Nanobody recognition of a tryptophan-centered helical site on a putative DNA alkylation repair enzyme

The most distinctive residue of the site was a tryptophan, the only one in the target, which offered a broad aromatic face to the binder. The target was a putative DNA alkylation repair enzyme from Bacillota, possibly one domain of the full protein, and the binder was a nanobody of 117 residues. All structures were computed, and the effect of each edit was inferred from how favorably a structure prediction model judged the modelled interface; nothing was measured, and whether any of these designs binds is unknown.

Target sequence: MNIFEIFYASRNEENSKKMAAYMKNKFEFLGIAKHERAKLSKDFLKQHKKDISIDWEFIFKCYDMPEREFHYLALDYILL

Starting nanobody sequence: QVQLVESGGGLVQPGGSLRLSCAASRSIDDFVLIGWYRQAPGKERESVASHTVNRKTEYADSVKGRFTISRDNAKNTVYLQMNSLKPEDTAVYYCTTVDYLEASFSWGQGTQVTVSS

Modelled complex:
């Protein structure tokens, strides 16, 4: 599964609603807590730390998604 | 969300030079990525130049040695110096940024560069 499918498979609808409500519905969420998001993305980020160039298609895709967890994933990728 | 305004585009002959500017609405000190991408009609968008806080500056192979990305934090401005311009450089050029605090991706409305005889 690619990283987007991995994140979607771990979505939690109850947490998604709670996170969105806490933020006054300004953002959509998958409902994945930060520590779990870090676990899910660990291998992906480790593999891409060796990349010689930035994958702009990946960055664009992350920011095309409405859920904030993907925006945080893009940030983690940029900071490698 | 930061507002970005590109300028400095125009019509130039092959072999000419242009400097694009990208004015940010706030301090650019916290940007973890600054970059330029371009899009010609009917083509996919293409990254031209980028700089990340933890990586070195990189350029597309097609512009390497001709284009230089830079920034002036005191002026909240990002630049793209374009030398030895070619007709295939004709495109709308967009400045892009990612800031740490908002985890947001921003781009401007673009500036047209046309390289033609």
């Amino acid at each position: 599964m690619n990283i987007f499918e991995i994140f979607y498979a771990s979505r939690n609808e109850e947490n998604s609603k709670k996170m969105a409500a806490y933020m006054k519905n300004k953002f959509e969420f998958l409902g994945i807590a930060k520590h779990e998001r870090a676990k899910l993305s660990k291998d992906f980020l480790k593999q891409h730390k060796k990349d010689i160039s930035i994958d702009w298609e990946f960055i664009f895709k992350c920011y095309d998604m409405p859920e904030r967890e993907f925006h945080y994933l893009a940030l983690d990728y940029i900071l490698l | 969300q930061v507002q970005l305004v590109e300028s400095g585009g125009g019509l130039v002959q092959p072999g000419g030079s242009l400097r694009l500017s990208c004015a940010a609405s706030r301090s650019i000190d916290d940007f973890v990525l600054i970059g330029w991408y371009r899009q010609a009609p009917g083509k996919e968008r293409e990254s031209v130049a980028s700089h990340t806080v933890n990586r070195k500056t990189e350029y597309a192979d097609s512009v390497k040695g001709r284009f230089t990305i830079s920034r002036d934090n005191a002026k909240n401005t990002v630049y793209l110096q374009m030398n030895s311009l070619k007709p295939e450089d004709t495109a709308v050029y967009y400045c892009t940024t990612v800031d740490y605090l908002e985890a947001s991706f921003s781009w401007g409305q673009g500036t047209q560069v046309t390289v033609s005889s």

Residues of both chains are numbered sequentially, so the nanobody positions do not follow an antibody numbering scheme. The tryptophan was the target's W56. In the starting model it was met by the binder's L33 in CDR1, S50 in CDR2 and S47 in the framework. Beside it, the target's I59, F60 and Y63 received F105 of CDR3, while Y37 and R45 of the binder framework also lay against F60, and R45 formed a salt bridge with the target's D64. A third, greasy region, formed by the target's L75, I78 and L79, was covered by the binder's V32, V98 and Y100. At the edges, E58 of the binder reached the target's S53 and I54, N54 hydrogen-bonded to the backbone of L79, and the backbones of E102 and A103 hydrogen-bonded to R68 and Y63. This design was the first baseline.

Round 1 tested the edit N54F in CDR2. It ranked about the same as the baseline, which was kept. The asparagine side chain had hydrogen-bonded to the backbone of the target's L79; the phenylalanine rested against L79 instead. One plausible reading is that the greasy contact made up for the lost polar one.

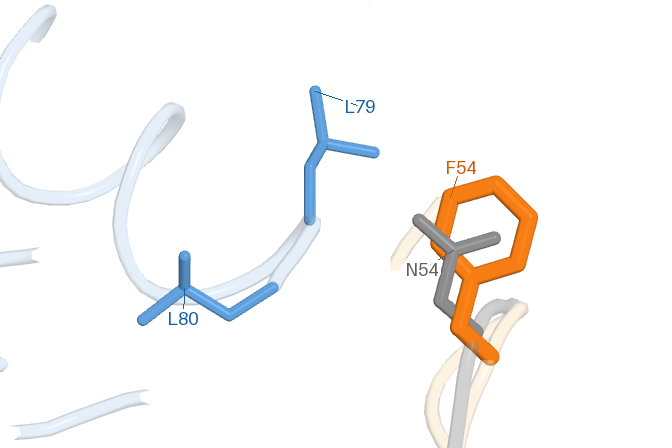
Close-up of N54F, with the old side chain in gray, the new one in orange and the target's L79 and L80 in blue. Only one of the repeated predictions is pictured each time, with dashes for its possible hydrogen bonds; the text goes by what most predictions agree on, which may be fewer bonds.

Round 2 tested N54G at the same position. The edit was predicted to be neutral, and the baseline did not change. Glycine has no side chain with which to replace the hydrogen bond to L79, and the residue no longer held any lasting contact with the target. The bond therefore seems to have contributed little to the ranking.

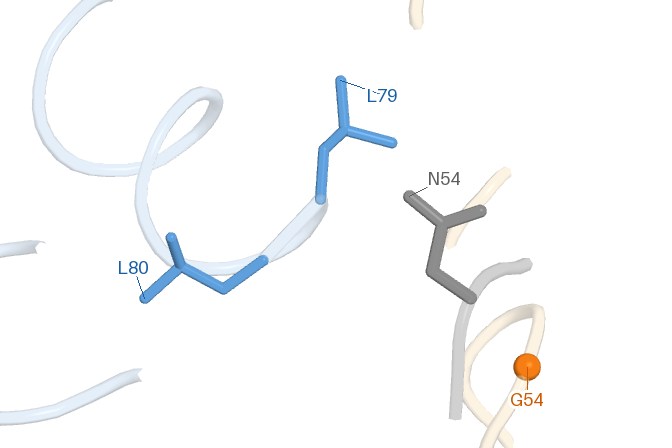
Close-up of N54G, with the target's L79 and L80 drawn.

Round 3 tested V32M in CDR1. The edit ranked worse and was dropped. Valine had lain against the target's I78 and L79, whereas methionine touched L75 and L79 and gave up I78. Nearby, the binder's Y100 lost its contact with L79. Methionine is as hydrophobic as the site would seem to ask, so the likelier problem was its greater length, which may have disturbed the neighboring contacts.

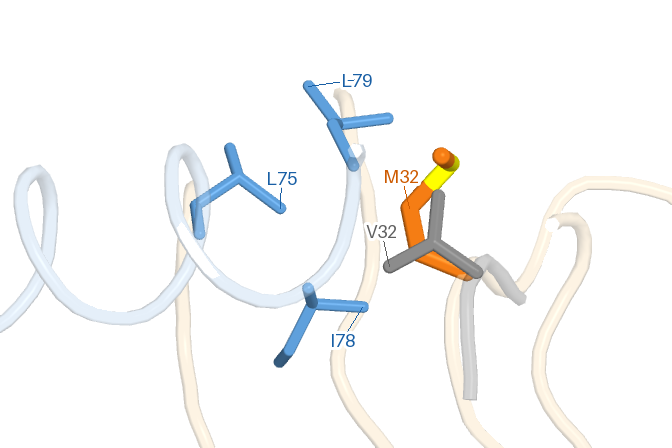
Close-up of V32M, with the target's L75, I78 and L79 drawn.

Round 4 tested R55P in CDR2. Its predicted affinity was about the same as the baseline's, and R55 stayed. Neither the arginine nor the proline made a lasting contact with the target, although the neighboring N54 lost its hydrogen bond to the backbone of L79. With no contact of its own at stake, position 55 probably had little to lose.

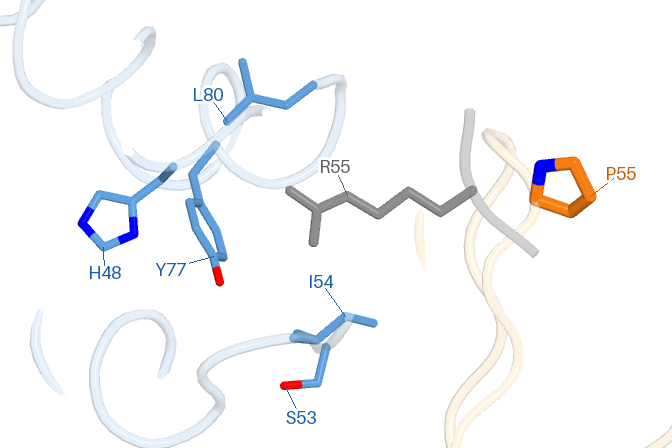
Close-up of R55P, with the target's H48, S53, I54, Y77 and L80 drawn.

Round 5 combined V53Q in CDR2 with Y100D in CDR3. Together the edits were predicted to be neutral, and neither was carried forward. Position 53 only grazed the target's L79 before and after. Y100 had lain against L75 and L79, while the aspartate kept no more than a marginal contact with L75. A charged side chain would not be expected to suit two leucines, so the contacts do not explain why the pair cost nothing.

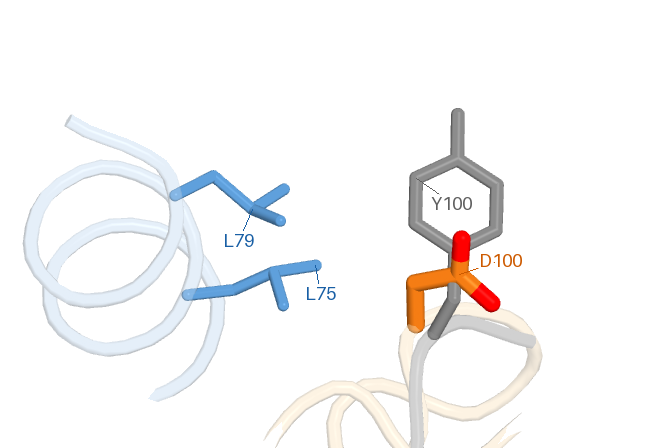
Close-up of Y100D, with the target's L75 and L79 drawn.

Round 6 combined R55F in CDR2 with T96S in CDR3. The pair ranked about the same as the baseline, which stood. Phenylalanine at position 55 found no lasting contact, just as arginine had not, and position 96 stayed at the margin of the target's W56 with either side chain. N54 again lost its hydrogen bond to the backbone of L79. Threonine and serine are both small and carry a hydroxyl, which may be why that exchange altered so little at W56.

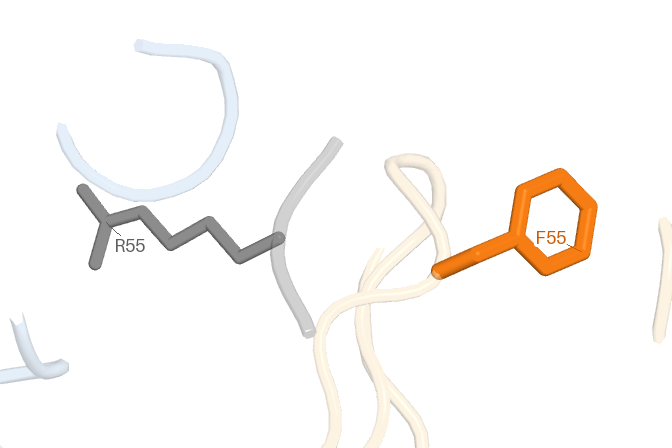
Close-up of R55F, with the old binder laid onto the new pose and no target residue close enough to be drawn.

Round 7 combined E58D in CDR2 with Y100H in CDR3. The predicted effect was neutral, and the baseline was retained. E58 had rested against the target's S53 and I54 and hydrogen-bonded to the backbone of I54; the aspartate, with the same charge but a shorter reach, only skimmed both residues. The histidine kept the tyrosine's contacts with L75 and L79, and the binder's S50 gained a hydrogen bond to W56. That gain may have offset the loss at position 58, though the two edits were not separated.

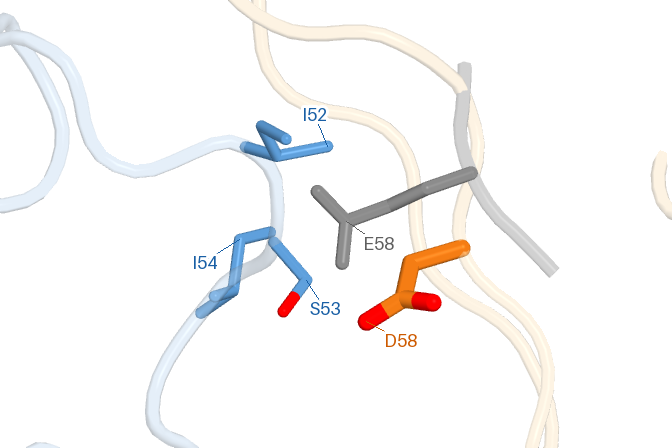
Close-up of E58D, with the target's I52, S53 and I54 drawn.

Round 8 tested R55H in CDR2. The edit ranked about the same, leaving the baseline as it was. Histidine, like arginine before it, made no lasting contact with the target. The simplest inference is that the side chain sat too far from the target at this stage for its size or charge to matter.

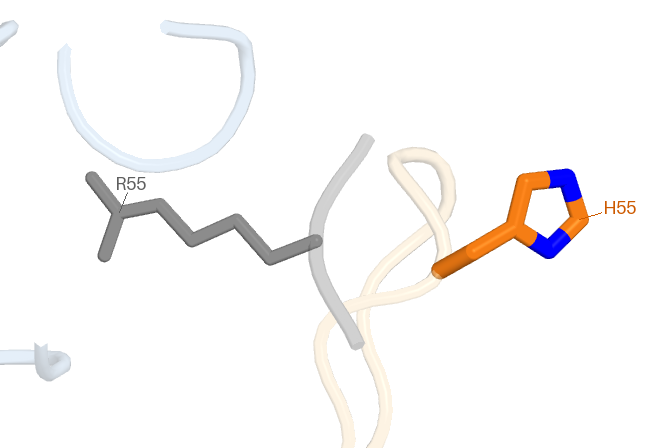
Close-up of R55H, with the old binder laid onto the new pose and no target residue close enough to be drawn.

Round 9 combined Y100K and F105L, both in CDR3. The pair ranked better, and both edits entered the new baseline. The lysine kept only a slight contact with the target's L75, where the tyrosine had covered L75 and L79. The leucine still lay against F60 and Y63 but let go of I59, and the binder's T96 moved into fuller contact with W56. A smaller hydrophobic side chain at position 105 may have let the loop settle more closely, but the round does not show which edit was responsible.

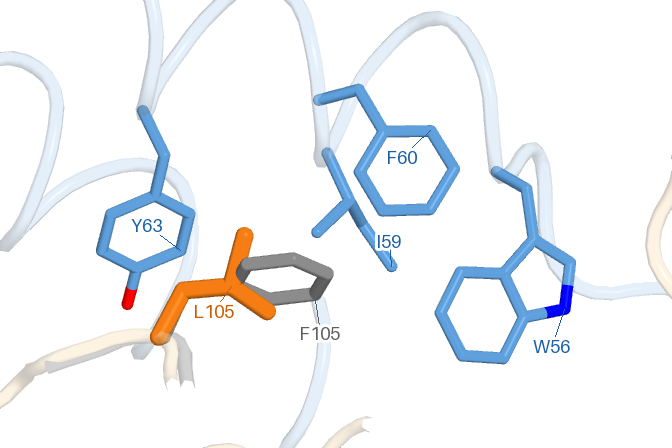
Close-up of F105L, with the target's W56, I59, F60 and Y63 drawn.

Round 10 tested L33M in CDR1 on this new baseline. The edit was predicted to be neutral and was not kept. Both side chains lay against the target's W56 and I78. Around them, T52, N54 and R55 of the binder gained contacts with W56, L79 and I54 respectively, while S47 and T96 drew away from W56. Leucine and methionine are similar in size and both hydrophobic, which fits the unchanged ranking.

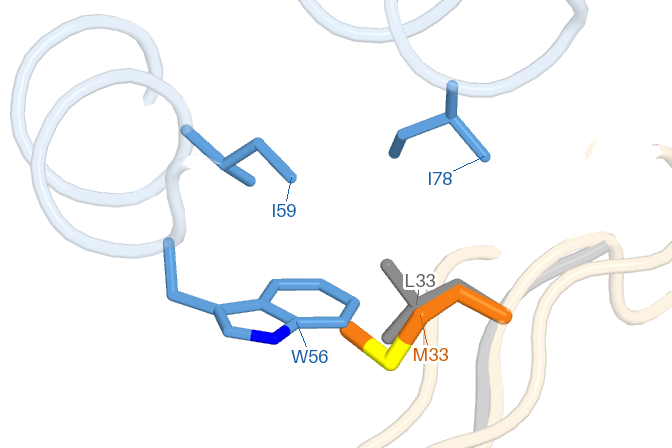
Close-up of L33M, with the target's W56, I59 and I78 drawn.

Round 11 tested L105D in CDR3. Predicted affinity was lower, and L105 remained. The leucine had rested on the target's F60 and Y63; the aspartate kept Y63 but lost F60. A negative charge is poorly suited to an aromatic, greasy surface, and this is the likely cause.

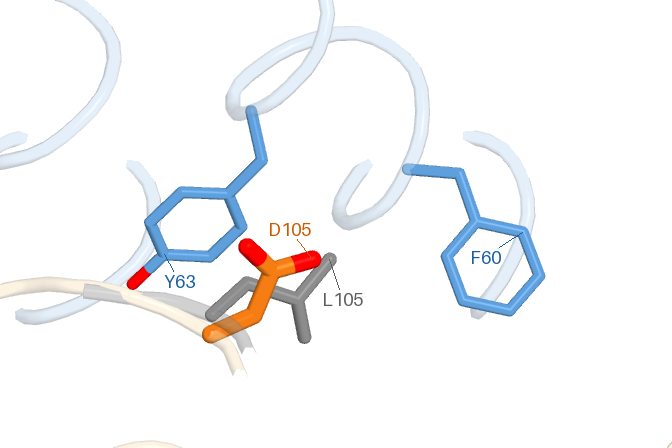
Close-up of L105D, with the target's F60 and Y63 drawn.

Round 12 tested S50L in CDR2. It ranked about the same as the baseline, and serine was retained. The leucine kept the contact with the target's W56 and added I54, but the binder's L33 and T96 both lost their hold on W56. The larger side chain may simply have taken the space that its neighbors had used.

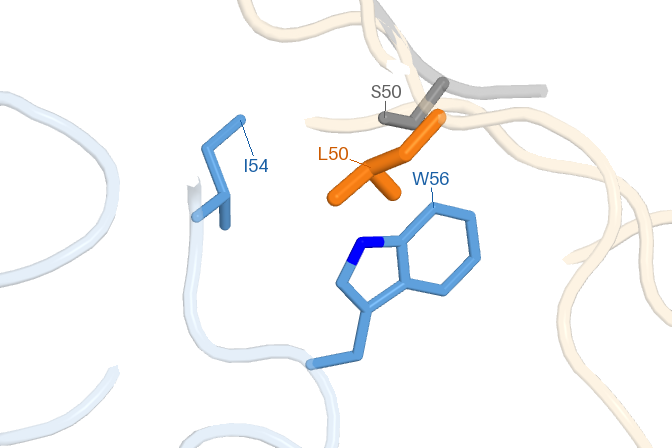
Close-up of S50L, with the target's I54 and W56 drawn.

Round 13 tested V98H in CDR3. The edit was predicted to be deleterious and went no further. Valine had lain against the target's Y63 and I78. Histidine kept both, added L75 and formed a hydrogen bond to Y63, while R55 and S104 of the binder also gained contacts. More contacts thus accompanied a poorer ranking; a bulkier, more polar ring may have fitted badly in a largely hydrophobic spot.

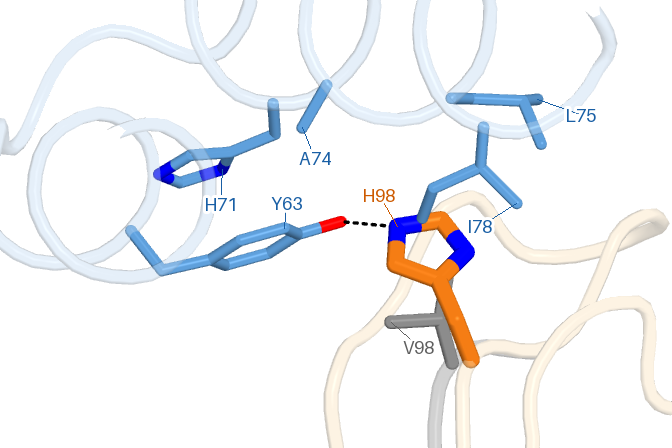
Close-up of V98H, with the target's Y63, H71, A74, L75 and I78 drawn.

Round 14 tested A103V in CDR3. The edit ranked better, and V103 joined K100 and L105 in the baseline. By this stage the backbone of residue 103 hydrogen-bonded to the target's R68, and it did so with either side chain. Alanine had touched only Y72, whereas valine reached R68, H71, Y72 and L75. The modest increase in hydrophobic size probably filled space that alanine had left open.

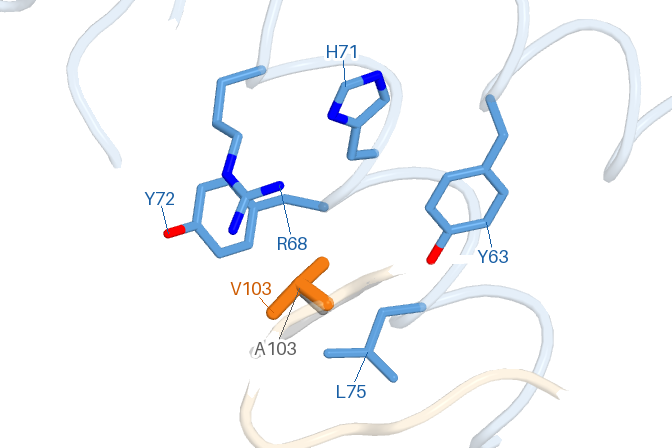
Close-up of A103V, with the target's Y63, R68, H71, Y72 and L75 drawn.

Round 15 combined L33Y in CDR1 with V98M in CDR3. The pair ranked far worse, and the baseline was unchanged. Tyrosine kept the target's W56 but lost I78, while methionine held Y63 and I78 and added I59 and L75. Elsewhere, N54 lost its hydrogen bond to the backbone of L80 and T96 left W56, despite new contacts from N54, R55 and V103. Two larger side chains may have crowded the center of the interface, though the blame cannot be divided between them.

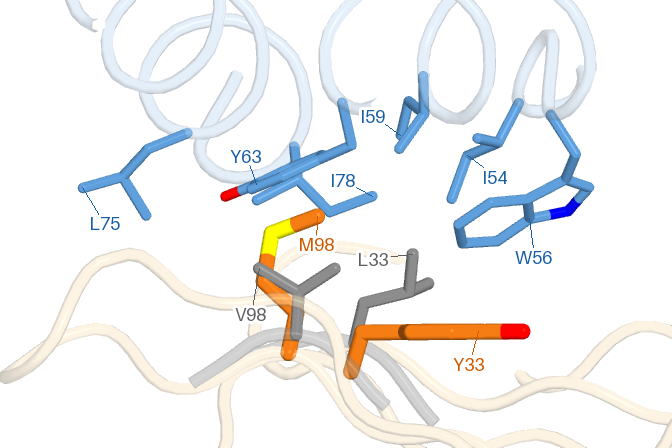
Close-up of V98M and L33Y, with the target's I54, W56, I59, Y63, L75 and I78 drawn.

Round 16 tested L33A in CDR1. Predicted affinity was higher, and A33 was carried forward with K100, V103 and L105. The alanine still touched the target's W56 and I78. In CDR2, T52 came to rest on I78, and R55 both lay against I54 and hydrogen-bonded to the backbone of D51. The smaller side chain may have given CDR2 room to approach the target more closely.

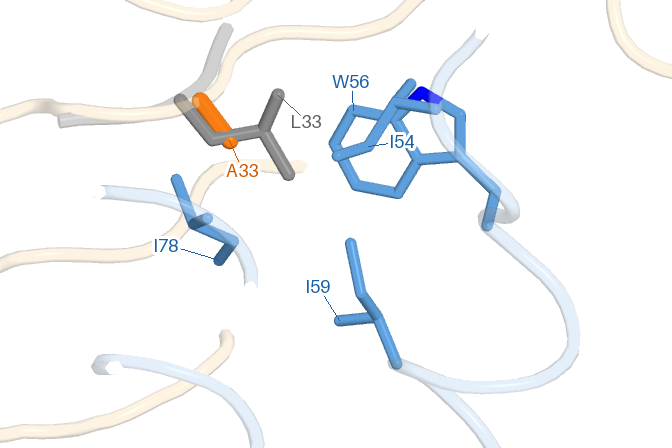
Close-up of L33A, with the target's I54, W56, I59 and I78 drawn.

Round 17 tested R55E in CDR2. The edit was predicted to be neutral, and R55 stayed in the baseline. Arginine's hydrogen bond to the backbone of D51 and its contact with I54 both disappeared, and glutamate made no lasting contact in their place. The binder's K56 took up a hydrogen bond to the D51 backbone and V98 reached W56, while T96 lost F60. The replacement bond from K56 may have covered part of the loss.

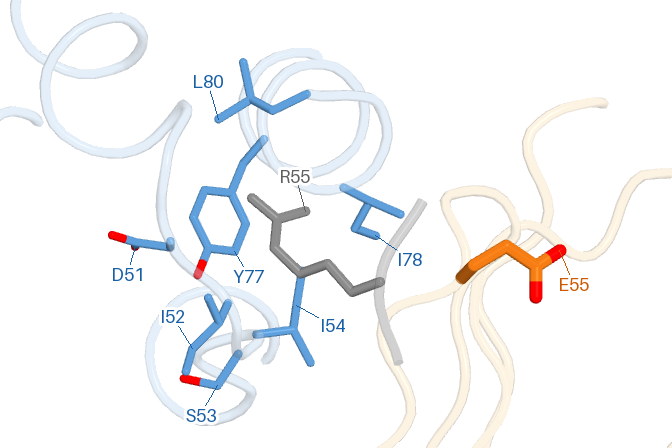
Close-up of R55E, with the target's D51, I52, S53, I54, Y77, I78 and L80 drawn.

The best design overall was therefore the one from round 16, which carried L33A, Y100K, A103V and F105L and ranked far better than the starting nanobody. In its confidently predicted interface, S50 both touched and hydrogen-bonded to the target's W56, T96 lay against W56 and F60, and the framework residue W107 also reached F60.

Final nanobody sequence: QVQLVESGGGLVQPGGSLRLSCAASRSIDDFVAIGWYRQAPGKERESVASHTVNRKTEYADSVKGRFTISRDNAKNTVYLQMNSLKPEDTAVYYCTTVDKLEVSLSWGQGTQVTVSS

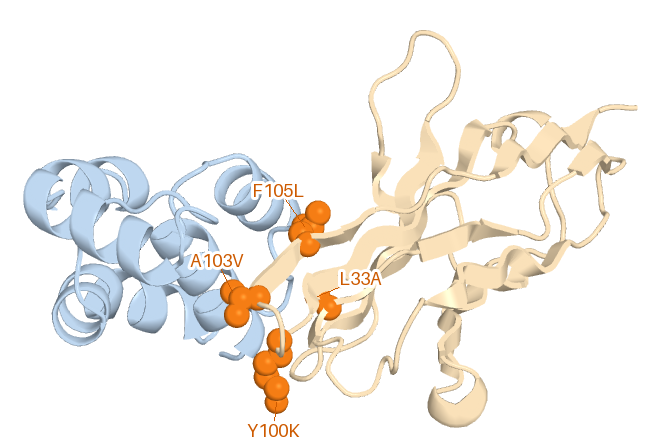
The whole final complex, with the target in pale blue, the binder in pale orange and the side chains that differ from the start as orange spheres.

Taken together, the predictions favor a binder that meets this target with compact, mostly hydrophobic side chains at its center. Position 33, facing W56 and I78, did best with alanine; methionine matched leucine, and tyrosine appeared only in a pair that ranked far worse. Valine was favored at position 32, against I78 and L79, and at position 98, against Y63 and I78. The longer methionine was unfavorable at 32, as was the polar histidine at 98, where methionine was tried only alongside L33Y. At position 103, valine was favored over alanine, in keeping with the space around R68, H71, Y72 and L75. Position 105 called for a hydrophobic side chain against F60 and Y63: aspartate ranked worse than leucine, while leucine's advantage over phenylalanine was seen only together with Y100K.

Other positions were more forgiving. Position 100 tolerated aspartate and histidine in paired edits, and lysine formed part of an improved pair, so covering L75 and L79 with an aromatic ring did not appear essential. Positions 54 and 55 accepted very different side chains with little change, even when hydrogen bonds to the target's backbone were lost, and serine at 50 could be exchanged for leucine without gain. The predictions thus advise against placing a negative charge over F60 and Y63, against adding bulk or polarity at the tightly packed positions near I78, and against counting contacts as a substitute for fit, since V98H gained several and still ranked worse.